# A helical minibinder against a DUF559 domain-containing protein

The starting design is a 68-residue helical minibinder that lays its first two helices against a DUF559 domain-containing protein, covering a target helix and the loops nearby. Structures and outcomes alike come from computation, not from experiment.

Target sequence: MPHAKVKPQHREHARQMRKALTDAELKFWNAVRAHRLDGLSFRRQLPVAGYIVDFACPSHKIIVELDGFQHAEDAAAAYDRQRTRTLEELGWTVLRFWNDDILKDIDNVCLHIIRTAEENQP

Starting binder: DEEMKRELLDLVDEFSEEAERRRDLRPYEDEAFRIILEYLEIKDPAGREAKLRELEALYREFEAARRQ

Folding the sequences together gives this model.
Amino acid sequence: MPHAKVKPQHREHARQMRKALTDAELKFWNAVRAHRLDGLSFRRQLPVAGYIVDFACPSHKIIVELDGFQHAEDAAAAYDRQRTRTLEELGWTVLRFWNDDILKDIDNVCLHIIRTAEENQP
Amino acid sequence: DEEMKRELLDLVDEFSEEAERRRDLRPYEDEAFRIILEYLEIKDPAGREAKLRELEALYREFEAARRQ
């Protein structure tokens, strides 16, 4: 078998890189898992272009990132902008939602994603 | 407790990954999310502990089903 399967060590590293889900991330994943949101297929913690994105729908090239209310200004903000530019240059639509929006307004978040998917139909 | 949330997130990931491979395991994922989301709404420690025991029991059933 000549084939580069993902080794157990790589799976463990991916798990170690995963951030602990917040309450908002759990609520969001529950809304989109198992094709529950308009039949869209979402993955968690997907590697894309050297980054690990929170949630992705590859068939429609949608990335969803959940943000806390606290933002670092300086270097962290610049890194986030460059990351977003890189992903968008590769054809991804990057959507960012505040954790509070997920917790308090999940239906509006889901509607926004559905509309984006309609625009991004392959 | 952040360590507990981290453990719950790892567990959710395991349920979800297996349910993607085997549809017959989907009910276990559904039940795990129900239990965990209820856990997050409970404030008293005894109620939270009871939910964790429910989750542990579910995990044992999931493991047995997964081996089939």

On binder helix 1, Lys5 and Asp13 form salt bridges with target Asp23 and Arg44, respectively. Between them, Arg6 rests on target Ala20, Leu9 on target Leu21 and Leu26, and Val12 on that same Leu26. Further along, Ser16 lies against target Trp29 and hydrogen-bonds to it.

On binder helix 2, Glu29 and Asp30 both pair with target Arg33, and Arg26 leans on target Ala34. Binder Phe33 sits among target Leu26, Trp29, Asn30 and Arg33, while binder Leu37 meets target Asn30. Each mutant is made from, and compared with, the best design so far, the incumbent. Its mutations carry forward only if it takes the incumbent's place.

## The margins of the helical face

Leu37Tyr, on helix 2, reduces predicted binding. The leucine lies against target Asn30, and a longer, rigid aromatic side chain may fit poorly there. The mutant cannot be placed reliably on the target, so crowding is only an inference.

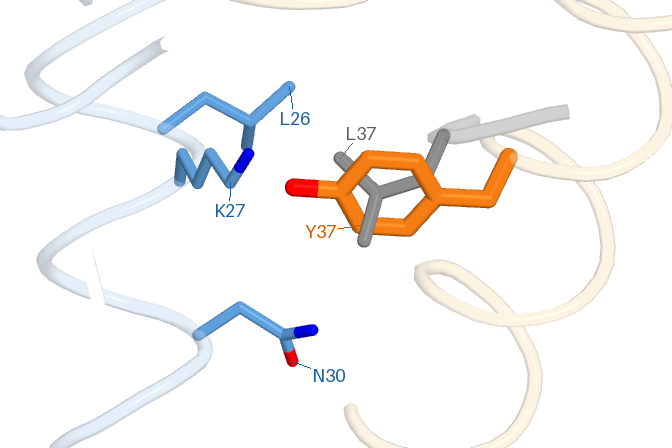
Leu37Tyr beside target Leu26, Lys27 and Asn30, with the old side chain in gray, the new one in orange and target residues in blue. In every panel, a dashed line is a polar contact in that particular model; the text follows the consensus of the predictions, so the two can differ.

With Arg6Trp, early in helix 1, predicted binding is reduced. A flexible, charged side chain resting on target Ala20 becomes a bulky indole, which may be harder to accommodate. There is no dependable model of the complex to confirm that.

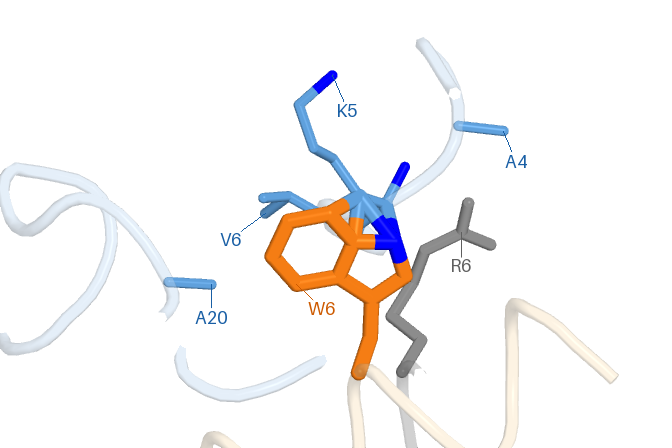
Arg6Trp with target Ala4, Lys5, Val6 and Ala20.

Leu40Met, late in helix 2, leaves predicted binding essentially unchanged. Leucine only grazes target Asp23 and Leu26, so a similarly sized hydrophobic residue plausibly costs little, although the mutant's placement is uncertain.

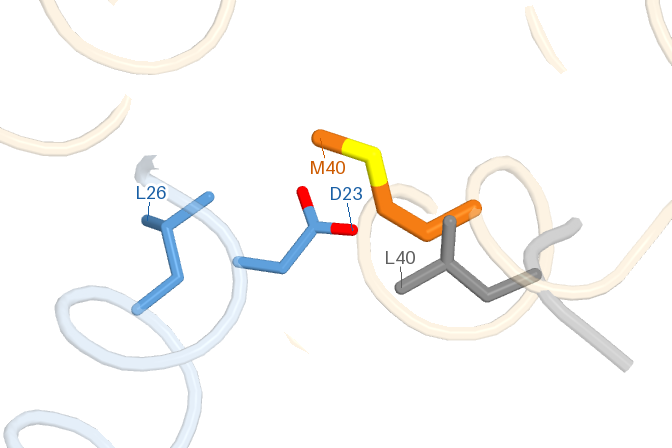
Leu40Met near target Asp23 and Leu26.

Phe15Ile, on helix 1, improves predicted binding. Neither side chain makes a steady contact with the target, yet the binder shifts, and its Val12 comes away from target Leu26. The contacts do not explain the gain; perhaps the smaller, branched residue changes how the binder's helices settle together. This mutant becomes the incumbent.

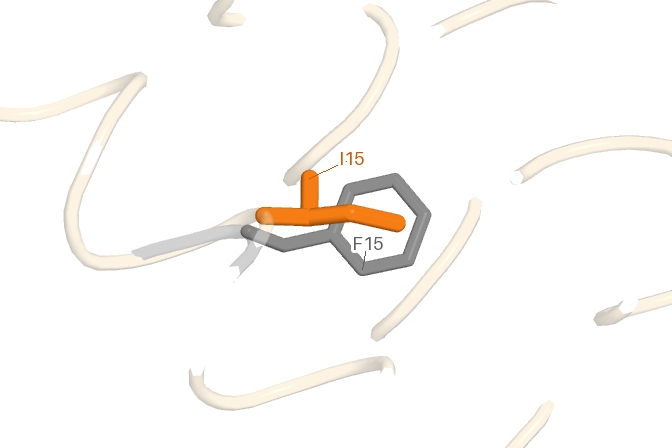
Phe15Ile, with the old binder superimposed on the new pose and no target residue close enough to draw.

## Acidic side chains and the middle of helix 2

Asp30Glu, on helix 2, greatly reduces predicted binding. The aspartate forms a salt bridge with target Arg33, whereas the mutant finds no well-defined docking. Glutamate keeps the charge and adds just one methylene, which suggests that the position of the carboxylate matters as well as its charge.

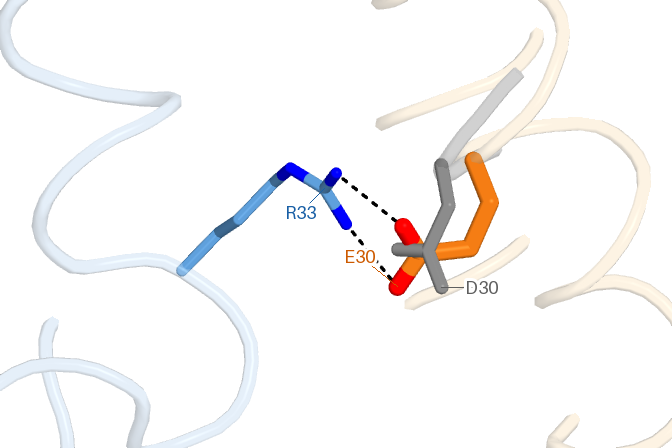
Asp30Glu and target Arg33.

Near the start of helix 1, Glu3Tyr reduces predicted binding. In the incumbent, this glutamate pairs with target Arg11. The neutral tyrosine makes no lasting contact and the binder shifts, so the lost salt bridge is the likely cost.

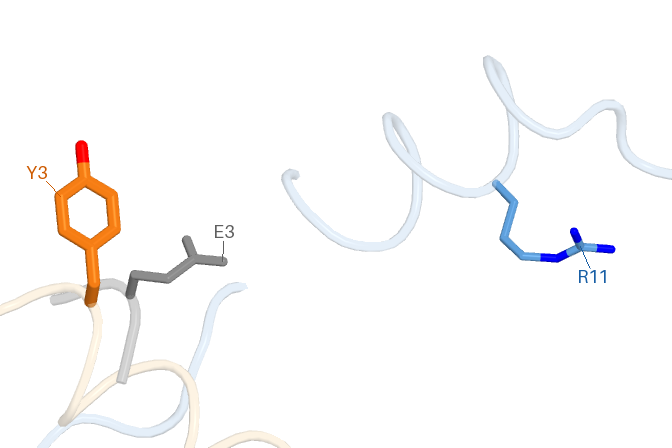
Glu3Tyr and target Arg11.

For Phe33Ser/Glu56Asp, predicted binding is about the same. The helix 2 ring that lay among target Leu26, Trp29, Asn30 and Arg33 is gone, and the binder docks differently. Its new serine hydrogen-bonds to target Asn30 and Arg36, with a backbone hydrogen bond to Asn30 as well. Binder position 56, on helix 3, has no steady target contact in either form. Polar contacts may compensate for the lost packing, but neither mutation is tested alone, and neither is kept.

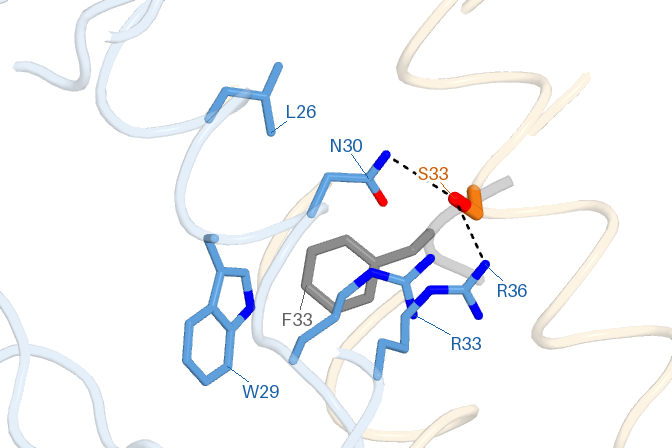
Phe33Ser among target Leu26, Trp29, Asn30, Arg33 and Arg36.

Asp10His, on helix 1, makes no appreciable difference to predicted binding. The binder shifts, trading the aspartate's glancing contact with target Ala14 for an equally faint one between histidine and target Arg18. Neither side chain appears to contribute much.

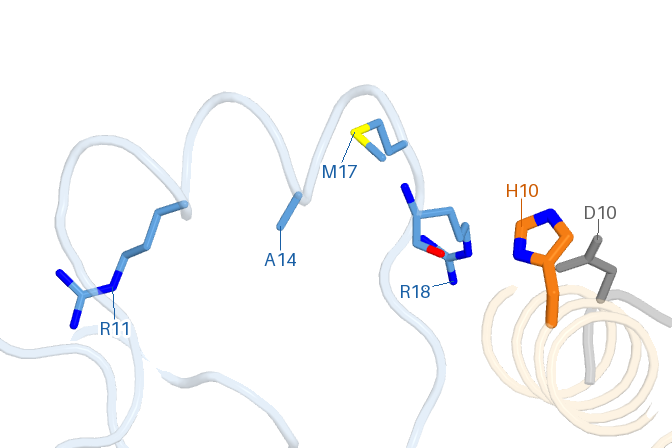
Asp10His with target Arg11, Ala14, Met17 and Arg18.

## Around the target's arginines

Predicted binding is sharply reduced by Glu29Pro, on helix 2. The glutamate both lies along target Arg33 and pairs with its charge. Proline cannot form that bridge and also lacks the backbone amide hydrogen that a helix uses. With no reliable pose for the mutant, lost charge and a distorted helix both remain possible causes.

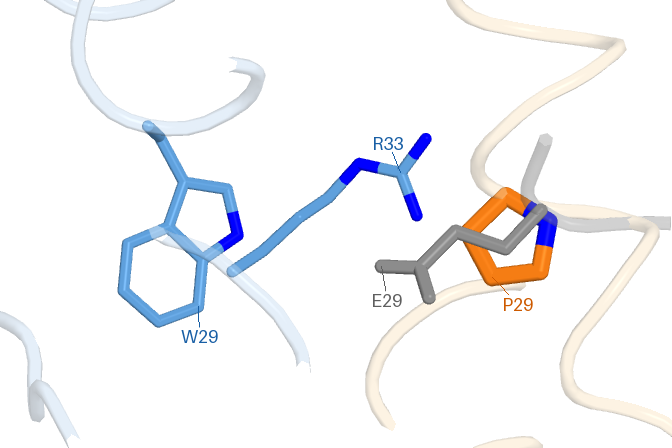
Glu29Pro, overlaid on the earlier design's pose, with target Trp29 and Arg33.

Glu29Tyr/Asp30Trp brings a large reduction in predicted binding. Both acids that hold target Arg33 become bulky aromatics, and no convincing complex emerges. Aromatic rings can stack against arginine, but here they apparently cannot replace the salt bridges. How the loss divides between the mutations is unknown.

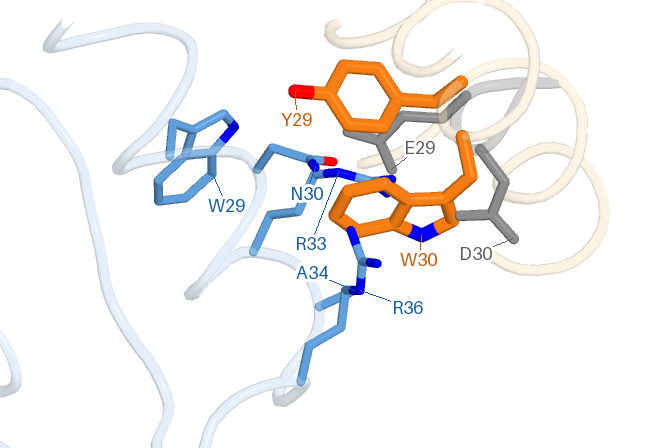
Glu29Tyr/Asp30Trp, overlaid on the earlier design's pose, with target Trp29, Asn30, Arg33, Ala34 and Arg36.

With Glu20Pro/Arg60Glu, predicted binding is reduced. Binder Glu20, late in helix 1, forms a salt bridge with target Arg44; proline holds no steady contact there, and the pose shifts. Binder position 60, on helix 3, engages the target neither before nor after. The missing bridge is a plausible cause, but so are backbone strain from proline and the charge reversal within the binder.

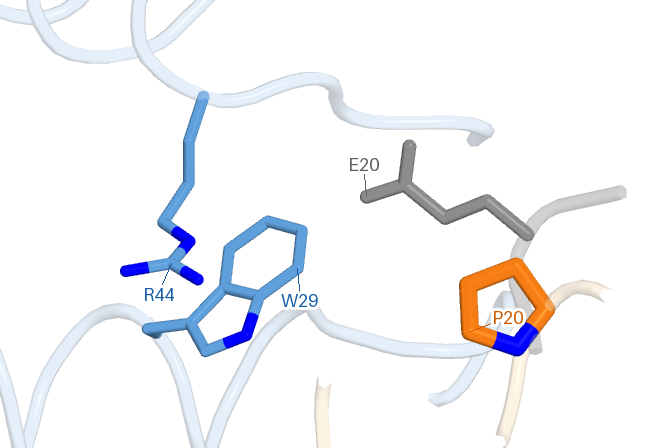
Glu20Pro with target Trp29 and Arg44.

Arg6Val leaves predicted binding much as it was. In this incumbent the helix 1 arginine no longer has a steady target partner, and valine merely brushes target Arg15 in a shifted pose. A small residue may be easier to house than the earlier tryptophan, though those mutants come from different incumbents.

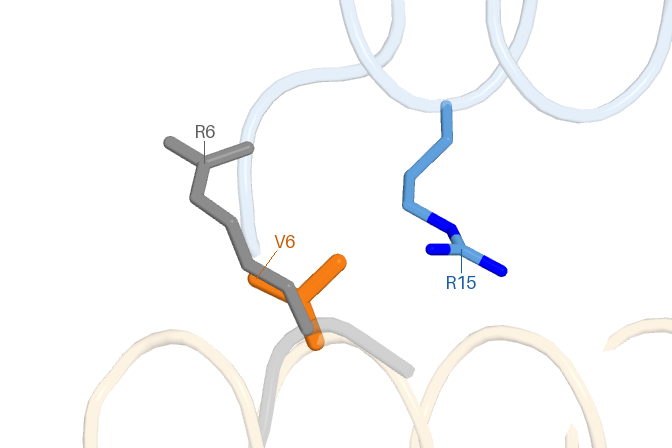
Arg6Val and target Arg15.

Glu7Phe/Glu29Gln reduces predicted binding severely. In the incumbent, Glu7 on helix 1 pairs with target Arg11, and Glu29 on helix 2 with target Arg33. The mutant removes both charges and has no trustworthy pose. Glutamine nearly preserves glutamate's shape, so the result fits a need for charge at binder position 29, but the phenylalanine could also be responsible.

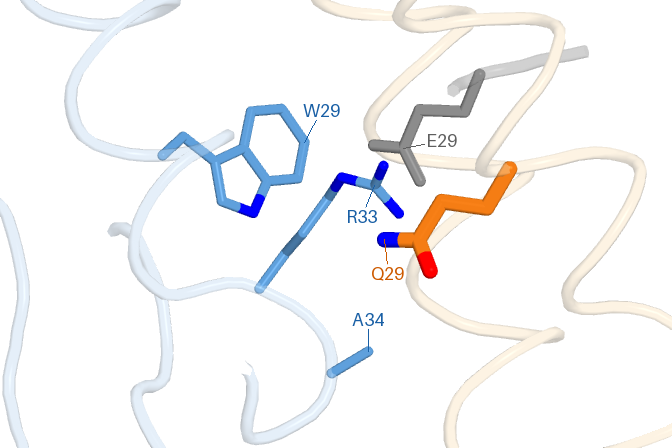
Glu29Gln with target Trp29, Arg33 and Ala34.

## Helix 1 and the target loops

Leu9Thr, on helix 1, improves predicted binding. The incumbent's leucine rests on target Leu26, while the smaller threonine settles against target Ala20 and Leu21. The binder shifts, and its Ile36, on helix 2, takes up the packing against target Leu26. Shortening this side chain may let both helices seat better. The new incumbent carries Leu9Thr/Phe15Ile.

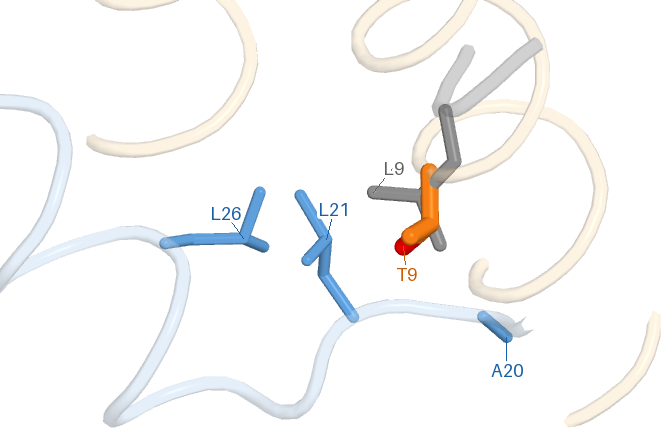
Leu9Thr with target Ala20, Leu21 and Leu26.

Predicted binding is effectively unchanged by Leu11Met. Neither residue at this helix 1 position makes a steady target contact, and the exchange preserves hydrophobic character, so there is probably little to disturb.

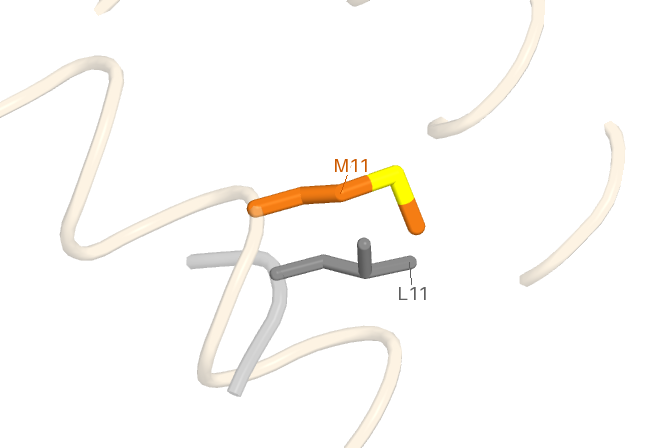
Leu11Met, with no target residue near enough to be drawn.

For Asp10Glu/Glu29Lys, predicted binding is greatly reduced. Binder Asp10 only skims target Ala20, whereas binder Glu29 holds target Arg33. Lysine would set a positive charge beside that arginine, making repulsion the likelier explanation. Still, the mutations come together, and the mutant's docking is unresolved.

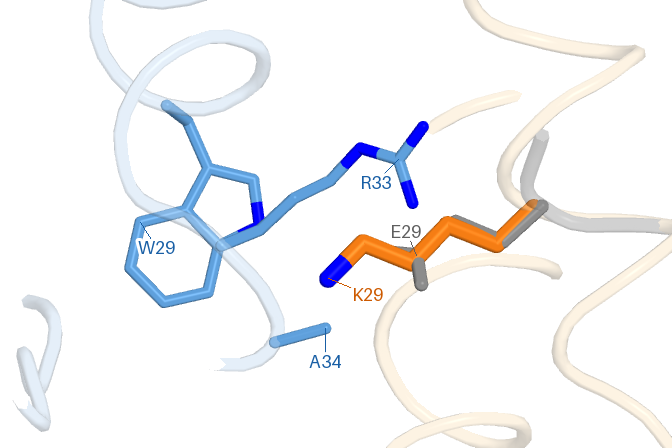
Glu29Lys, overlaid on the earlier design's pose, with target Trp29, Arg33 and Ala34.

Lys5Val, early in helix 1, strongly reduces predicted binding. Lysine reaches target Asp23 to form a salt bridge, while the short, uncharged valine scarcely meets it. The binder shifts and its Thr9 gains contact with target Leu26, which seems poor compensation for the lost charge pair.

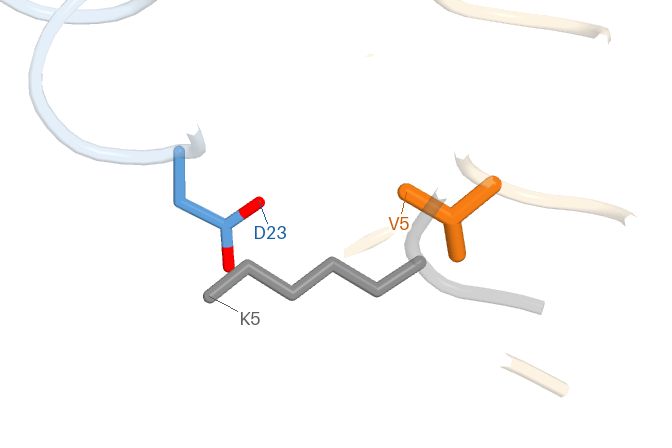
Lys5Val and target Asp23.

With Asp13Met/Ser16Asp, both on helix 1, predicted binding is improved. Binder position 13 gives up its salt bridge with target Arg44, and methionine instead lies against that arginine and target Leu21. At binder position 16, serine hydrogen-bonds to target Trp29 and Arg44; aspartate keeps a hydrogen bond to the tryptophan and also packs against it. Target Arg44 switches its salt bridge from binder Glu20 to binder Glu17, while binder Phe33 loses touch with target Leu26. The pair may succeed by adding nonpolar contact while leaving the arginine an acidic partner, but neither mutation can be credited alone. Both are kept.

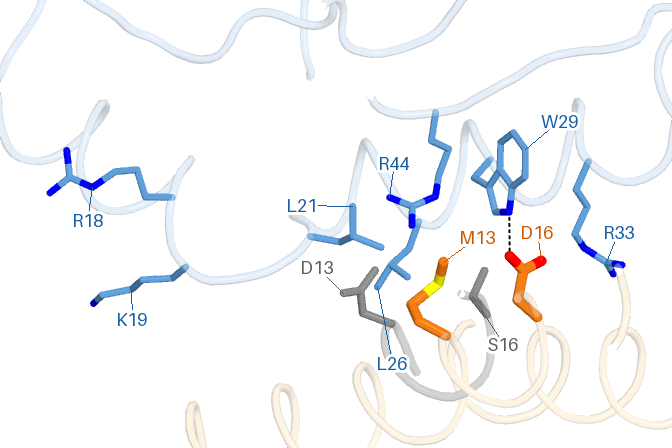
Asp13Met/Ser16Asp with target Arg18, Lys19, Leu21, Leu26, Trp29, Arg33 and Arg44.

## The interface as a whole

The best design overall is Leu9Thr/Asp13Met/Phe15Ile/Ser16Asp. Its predicted binding is greatly improved over the start, and its interface is modelled with confidence.

Final binder: DEEMKRELTDLVMEIDEEAERRRDLRPYEDEAFRIILEYLEIKDPAGREAKLRELEALYREFEAARRQ

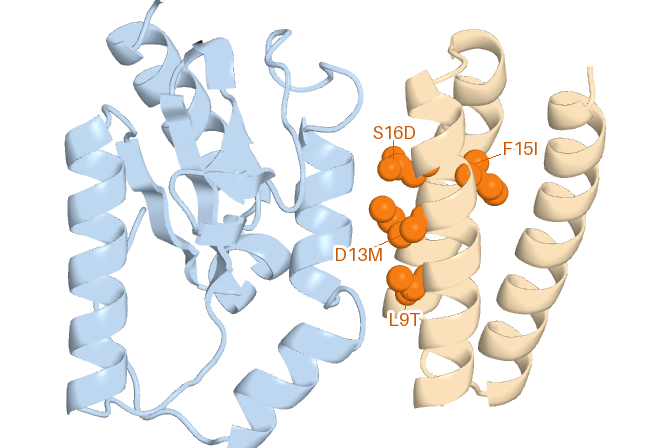
The final complex, with the target in pale blue, the binder in pale orange and side chains that differ from the start as orange spheres.

The predictions favor a binder that matches this target's charges around a modest patch of packing. On helix 2, that means Glu29 and Asp30 facing target Arg33, with aspartate preferred to glutamate at position 30. Every mutant touching either acid greatly reduces predicted binding, although only proline tests position 29 alone. On helix 1, it means Lys5 facing target Asp23 and an acid within reach of target Arg44, finally Glu17. Binder Glu3 also seems worth keeping, though its bridge to target Arg11 belongs to an earlier pose.

Between these charges, the predictions favor a small threonine at binder position 9 against target Leu21, and a flexible, nonpolar Met13 over target Leu21 and Arg44 combined with a hydrogen-bond acceptor, Asp16, at target Trp29. Isoleucine is preferred to phenylalanine at binder position 15, apparently indirectly. Binder Arg26, Phe33, Ile36, Leu37 and Leu40 complete the packing, with some latitude at position 40 and, in a different pose, at position 33.

The changes to avoid, on these predictions, are neutralizing or reversing the binder's charges at positions 5, 29 and 30, lengthening the acid at 30, placing large aromatics at 6 or 37, and replacing salt-bridging helical residues with proline.